# Side-chain substitutions in a minibinder against a DUF1772 protein

The target was a DUF1772-domain-containing protein from the leotiomyceta fungi, and the sequence used may represent a single domain. Its partner was a 79-residue minibinder.

Target sequence: MDSVTVLRTTSFLGLSSSLFLSGIYFCSTQVALPVLYGLPVATSTHGFDQLYHNGLNVVGPLVAFSSLCSAASAYLDSRRRIGYAIAGATTLASLPWTRLVMWGVIQRLLAISGDVKLQEKVQVAEVEKLLDQWGWMNLVRSGMAAVGGIVGLLVAGDVL

Starting binder: LPFYTYPERKKLMKAYEVSDKLKEKLKKAKERNEKDGSAAEEIQQLEQQLQQAQQNVQQARQEYYETLIEGYQILFGLK

In silico complex, binder last:
């Protein structure tokens, strides 16, 4: 496979997967999360536990795949390298964002899910606040992946 | 969807807030009554208020989920 075909392939796959990832993040906040509001503490935290772990199984590999494809495109195309590097970096940034910014909220929700005594003490208002915080921080992940995908498409299409 | 359901979500959270405050007041009143017997009428009044607040929570939750289902129907082009 020649280098032009490899570049076209890594560019399309990296950018499409970044936009797909953005959609997953967006749907998690806008479509999935509202189901959990107002439920008893045990139910809403168990629901979040499932959302988080199922999401991790999809999002983790997708971030890695998209970022690797964009890095390969940046290596192969010196003329557009900065654009592909931006695409890869903004997609990859959702990982440190999760670990540094979202981690406390995630860990509190998972701790409540796993501890029946804690579920009896925690008020619905605390869980609602935690879910709302997670939802806003997750929209930032959606925006990062969207910026990566849109910037990369504009660069690959010679608009920029 | 959060935008469409926001008024009903706020109403539900206020209903929970009222219920939770009454549960705490009832807990404290029971503790005082066990120590010196001074809160028996307060306990009875708080239990009535708590029962009403819990009914209000159930009604607000039903309204929230009815609105949420309408939101999904609109989102997916069923309405």

The site comprised two largely helical stretches of the target: a mostly nonpolar one from Thr29 to Leu39, ending in a loop, and a more charged one from Gln123 to Leu139. The binder met it with an N-terminal loop and two helices.

All structures and outcomes here were computed, and none was measured experimentally. Each mutant was made from, and compared with, the best design so far, called the reference.

## The nonpolar stretch and its neighbors

The first mutant combined L12T and L68G and was predicted to bind far worse than the starting design. No reliable bound pose emerged. Binder Leu12, in helix 1, had rested against target Gly38, while Leu68, in helix 2, had covered target Pro34 and Val35. Both substitutions removed nonpolar surface, and glycine also tends to destabilize helices, but their effects could not be separated.

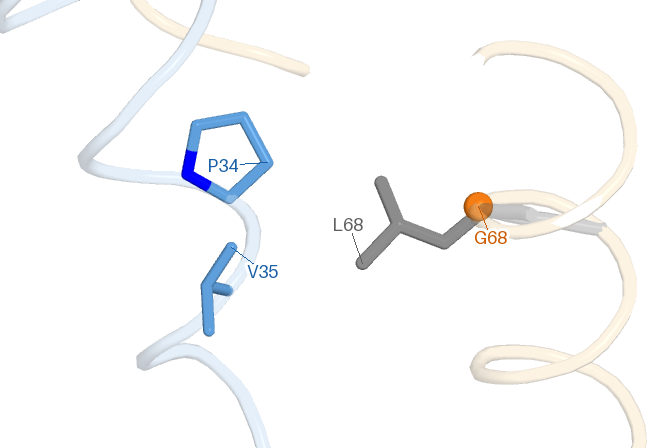
L68G laid onto the reference pose near target Pro34 and Val35, with the old side chain in gray, the new residue in orange and target residues in blue. Each close-up shows one of several predicted models, with close polar atoms joined by dashes; only those that persist from model to model count as bonds in the text.

P2W together with L12M was predicted to bind far better. In the binder's loop, Pro2 had touched only target Gln30 and Pro34. Trp2 also reached Thr29, Leu33, Asp132, Gly135, Trp136 and Leu139, spanning both stretches of the site, and hydrogen-bonded to target Tyr37. Met12 kept the contact with target Gly38 and added Tyr37.

The pose shifted, and the backbone of binder residues 1 to 3 gained hydrogen bonds to target Gln30. Among the losses was a salt bridge from binder Arg9 to target Glu128. The broad indole ring was a plausible source of the gain, although neither substitution was tested alone. Both were carried forward in the new reference.

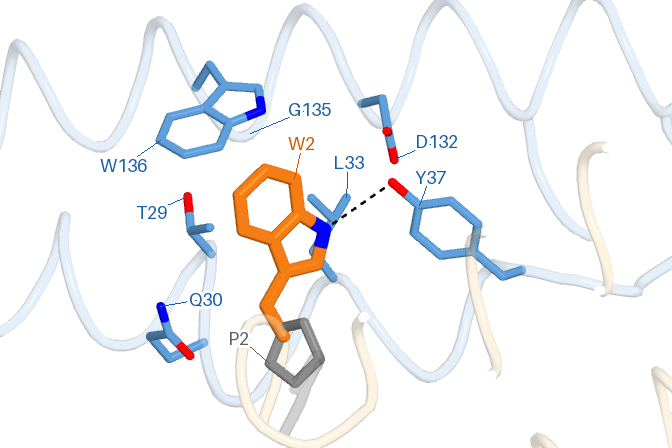
P2W among target Thr29, Gln30, Leu33, Tyr37, Asp132, Gly135 and Trp136.

## Helix 1 near target Gln123

Pairing Y16N with D20L left predicted binding about the same, and the reference stood. Binder Tyr16 had lain against target Gly38, Val124 and Glu128, whereas the smaller Asn16 offered a hydrogen bond to Glu128. Leu20 still touched target Gln123 but lacked the hydrogen bond from Asp20 to the backbone of target Ala125. Binder Leu68 also lost touch with target Val35. Either these contacts mattered little, or gains and losses canceled.

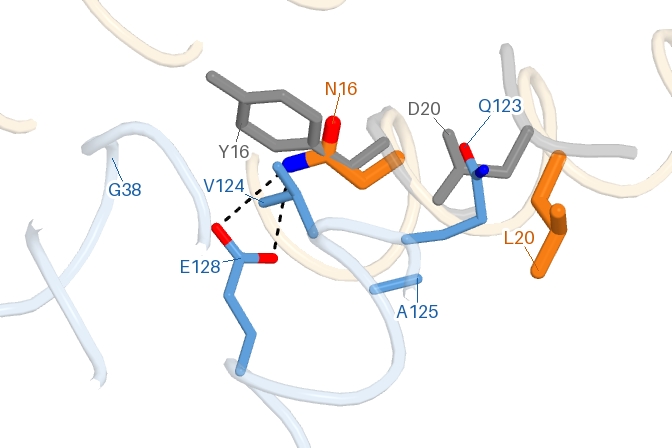
Y16N and D20L beside target Gly38, Gln123, Val124, Ala125 and Glu128.

E24Q likewise made no appreciable difference to predicted binding and was not kept. Binder Glu24 had no persistent contact with the target, and Gln24 merely grazed target Gln123. Removing a charge at the fringe of the interface apparently mattered little.

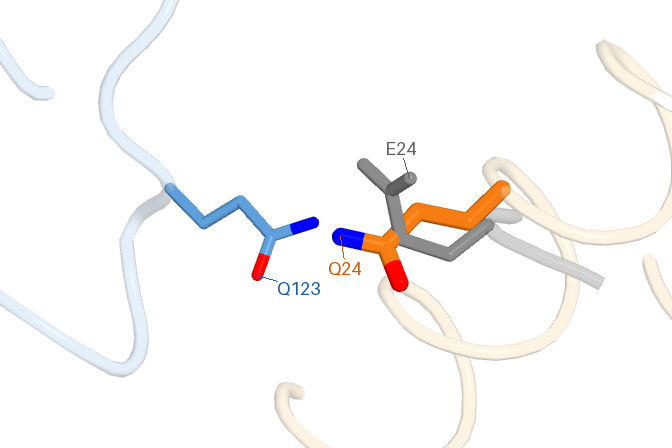
E24Q near target Gln123.

## The N-terminal loop and Arg9

The L1R mutant was predicted to bind far worse, and it had no dependable pose. Binder Leu1 had hydrogen-bonded to target Gln30 through its backbone, which arginine could in principle also do. The side chain was therefore the likely cause, perhaps because a charged group suited the nonpolar surroundings of target Pro34 poorly.

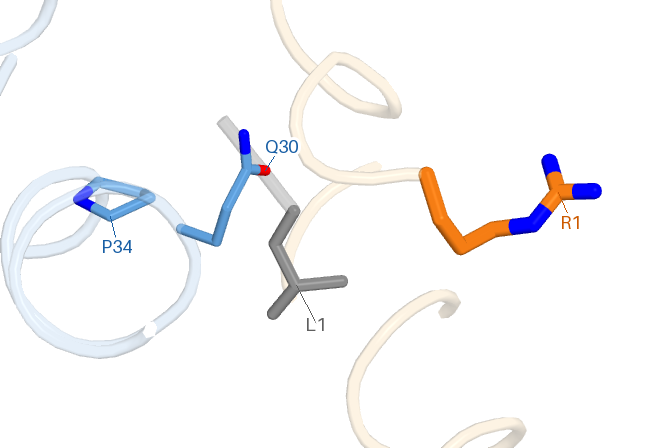
L1R laid onto the reference pose beside target Gln30 and Pro34.

With W2F, predicted binding was essentially unchanged, so tryptophan stayed. Binder Phe2 retained contacts with target Thr29, Gln30, Leu33, Asp132, Gly135 and Trp136. It gave up Pro34 and Leu139 and, lacking the indole NH, the hydrogen bond to Tyr37. Some backbone bonding between the loop and target Gln30 also disappeared. An aromatic ring across the two stretches seemed to matter more than these extra interactions.

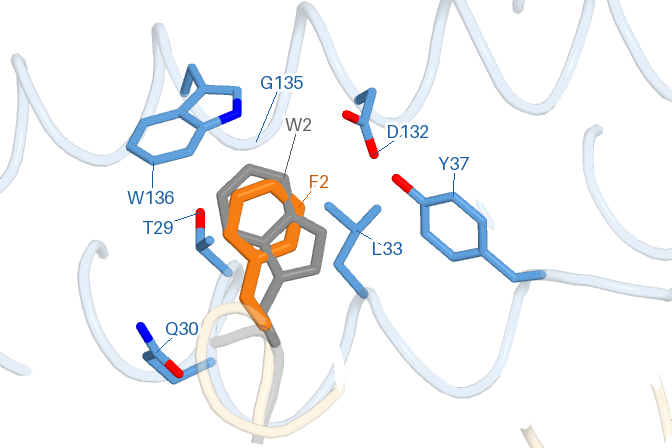
W2F among target Thr29, Gln30, Leu33, Tyr37, Asp132, Gly135 and Trp136.

R9N, in helix 1, was predicted to bind far worse. Binder Arg9 had lain along target Tyr37 and formed a salt bridge with target Asp132, but the mutant could not be placed with confidence. Short, neutral asparagine presumably supplied neither the reach nor the charge for that double role.

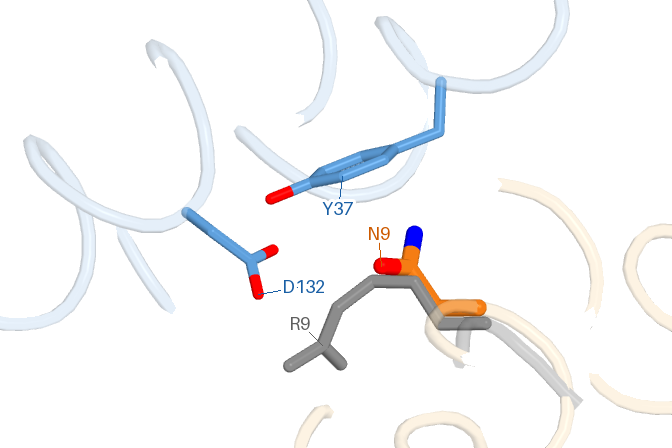
R9N laid onto the reference pose near target Tyr37 and Asp132.

The double mutant W2L and R9I was also predicted to bind far worse, with no credible pose. Leucine lacked the flat ring that binder Trp2 had set between target Leu33 and Trp136, and isoleucine could not replace the salt bridge to target Asp132. Since R9N alone had been very damaging, this result could not establish whether leucine was tolerated at position 2.

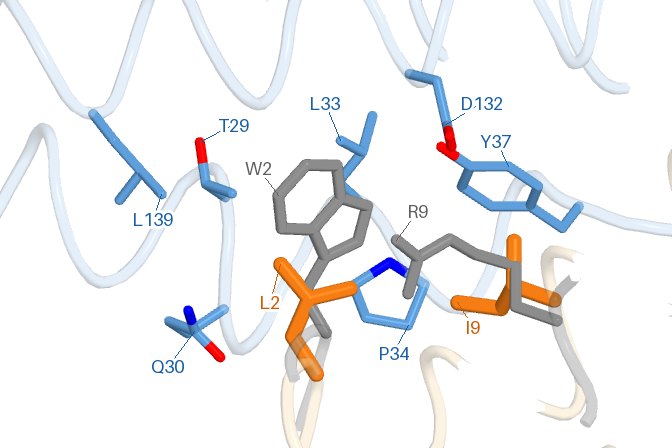
W2L and R9I laid onto the reference pose near target Thr29, Gln30, Leu33, Pro34, Tyr37, Asp132 and Leu139.

L1Q gave a mutant predicted to bind worse. Binder Gln1 made no lasting contact, forfeiting the backbone hydrogen bonds to target Gln30. Its neighbor Trp2 also lost contact with target Leu33 and Asp132, along with the hydrogen bond to Tyr37. Taken with L1R, this suggested that a nonpolar first residue helped seat the whole loop.

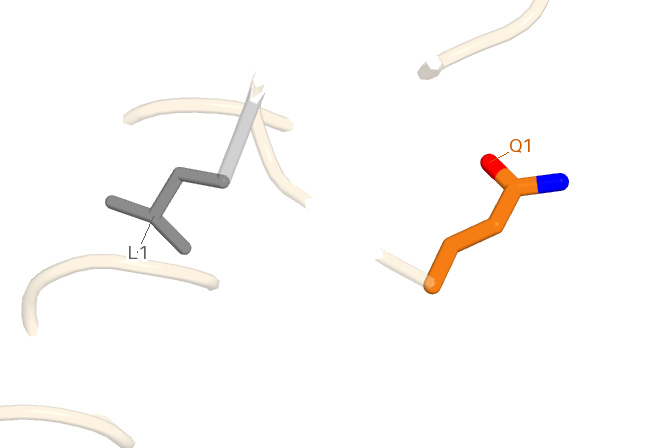
L1Q with the reference binder laid onto the mutant's pose, where no target residue was near enough to draw.

## Helix 2

The mutant carrying Y65N and L75M was predicted to bind about as well as the reference, which it did not replace. Binder Tyr65 had hydrogen-bonded to the backbone of target Val35 and Tyr37, whereas Asn65 made no consistent contact. Met75 settled against target Val31, which Leu75 had only brushed. The tyrosine's bonds may have been dispensable, or the methionine may have offset their loss.

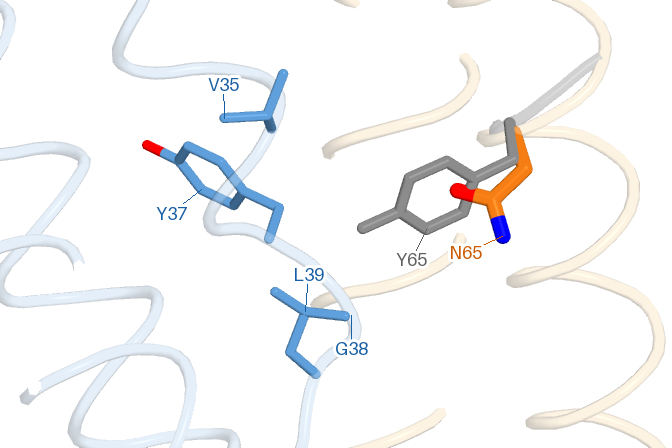
Y65N near target Val35, Tyr37, Gly38 and Leu39.

For L68F, the prediction was worse binding. Binder Phe68 covered target Pro34 and Val35 just as leucine had, but binder Tyr72, a helical turn away, lost its contact with Val35. The larger, more rigid ring may have crowded its neighbor without reaching any new target residue.

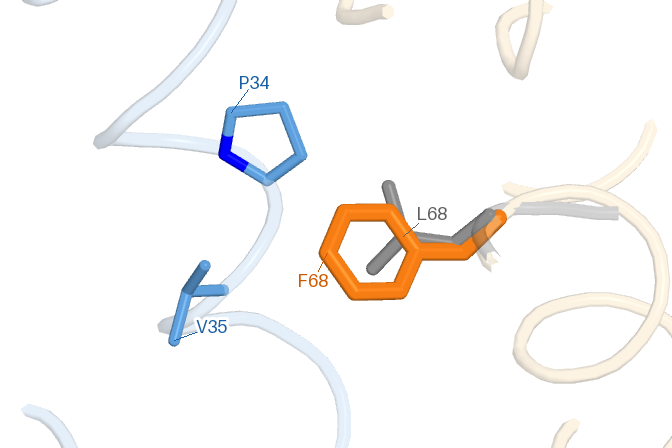
L68F against target Pro34 and Val35.

Y64V was predicted to bind far worse, and no convincing complex was obtained. Binder Tyr64 had leaned against target Tyr37 while hydrogen-bonding to the backbone of target Pro34. Valine was probably too short for the first role and had no hydroxyl for the second. Its branching close to the backbone also suits helices poorly.

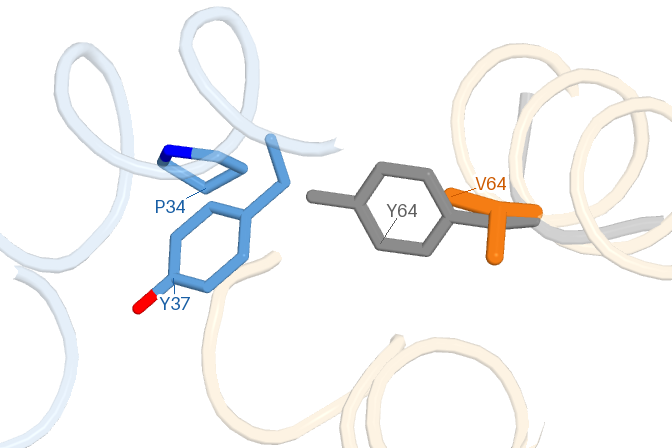
Y64V near target Pro34 and Tyr37.

## The N-terminal loop and helix 1

The L1M mutant was predicted to bind better and became the reference. Binder Met1 preserved the backbone hydrogen bonds to target Gln30 and added a contact with target Pro34. Methionine is nonpolar like leucine, but longer and unbranched, which probably let it reach the proline ring. The poorer results with arginine and glutamine implied that length and flexibility alone were insufficient.

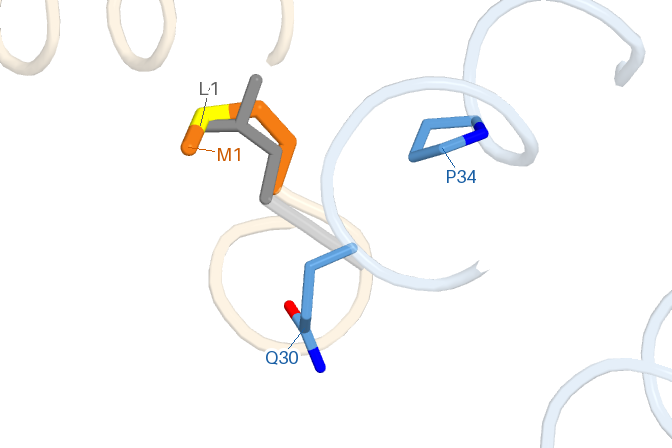
L1M beside target Gln30 and Pro34.

Made on this new reference, W2V was predicted to bind far worse. The mutant lacked a reliable pose. Valine was presumably too small to span the space from target Thr29 and Leu33 to Gly135 and Trp136, as both aromatic residues had done. The starting design had found a pose with proline here, but it sat differently, and proline's rigidity may have helped order the loop.

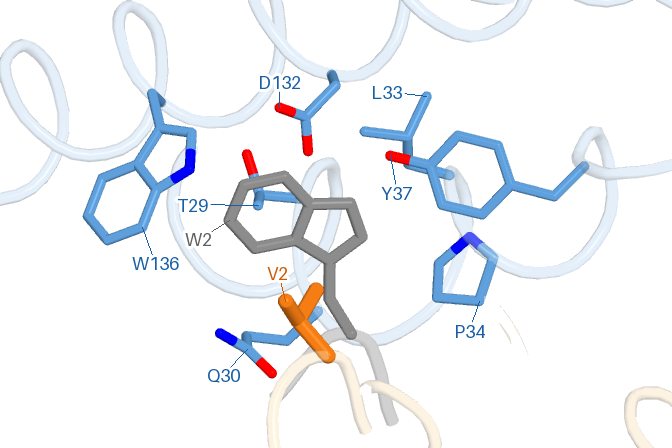
W2V laid onto the reference pose near target Thr29, Gln30, Leu33, Pro34, Tyr37, Asp132 and Trp136.

Combining W2F with M13Q led to worse predicted binding. Binder Phe2 again occupied much of the tryptophan's site without bonding to target Tyr37. Binder Met13 had lain against target Glu128 and Asp132; Gln13 kept the former contact and hydrogen-bonded to the latter. Farther along helix 1, Tyr16 lost target Glu128 and Asp20 lost its bond to target Ala125, although Tyr72 in helix 2 gained contact with target Val31. The earlier neutrality of W2F cast suspicion on M13Q, but that comparison had been made with leucine at position 1, so the cause remained uncertain.

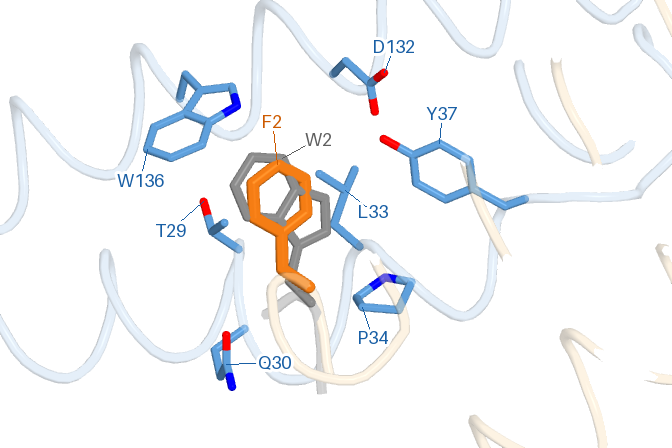
W2F among target Thr29, Gln30, Leu33, Pro34, Tyr37, Asp132 and Trp136.

R9Q was predicted to bind far worse, again without a trustworthy pose. Glutamine is longer than asparagine, yet it too could not reproduce the salt bridge from binder Arg9 to target Asp132. Every replacement tried here was both neutral and shorter than arginine, so charge, reach along target Tyr37, or both may have been needed.

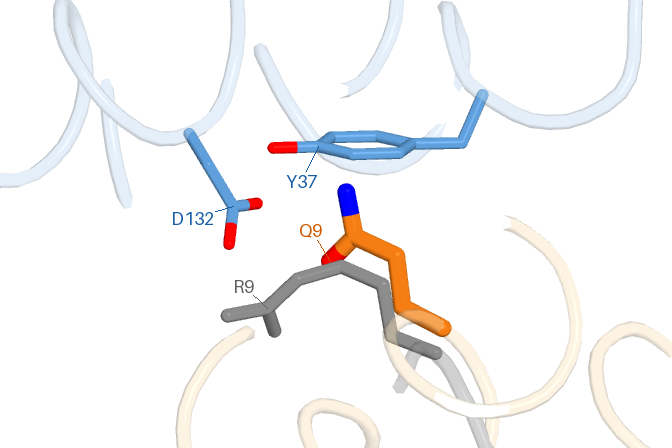
R9Q laid onto the reference pose near target Tyr37 and Asp132.

## The complete interface

The best design carried L1M, P2W and L12M. It was predicted to bind far better than the starting design, and its interface was modelled with confidence.

Final binder: MWFYTYPERKKMMKAYEVSDKLKEKLKKAKERNEKDGSAAEEIQQLEQQLQQAQQNVQQARQEYYETLIEGYQILFGLK

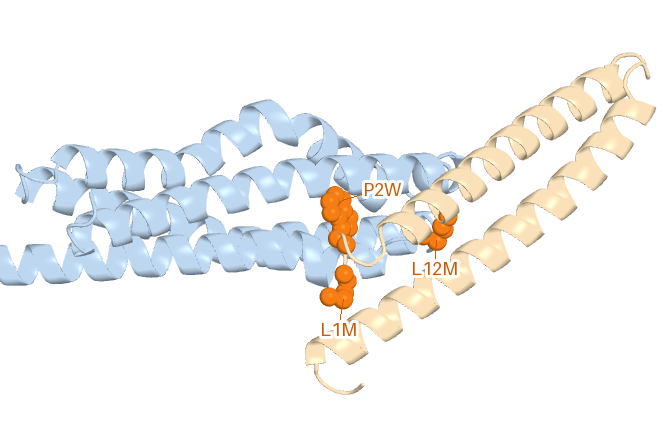
The whole final complex, with the target in pale blue, the binder in pale orange and side chains that differ from the start as orange spheres.

The predictions favored a binder that joined the two stretches of the site with an aromatic residue at position 2, either tryptophan or phenylalanine. Beside it, they favored a nonpolar residue at position 1, preferably methionine against target Pro34, with the loop backbone bonded to target Gln30. In the helices, they favored Arg9 between target Tyr37 and Asp132, Tyr64 against target Tyr37 and the Pro34 backbone, and leucine over phenylalanine at position 68. Methionines at 12 and 13 belonged to the best design, though their separate contributions were unresolved.

Binder position 24 tolerated glutamine, and positions 16, 20, 65 and 75 tolerated the paired substitutions tried. The predictions argued against a polar or charged residue at position 1, valine at 2 or 64, and a shorter, neutral residue at 9.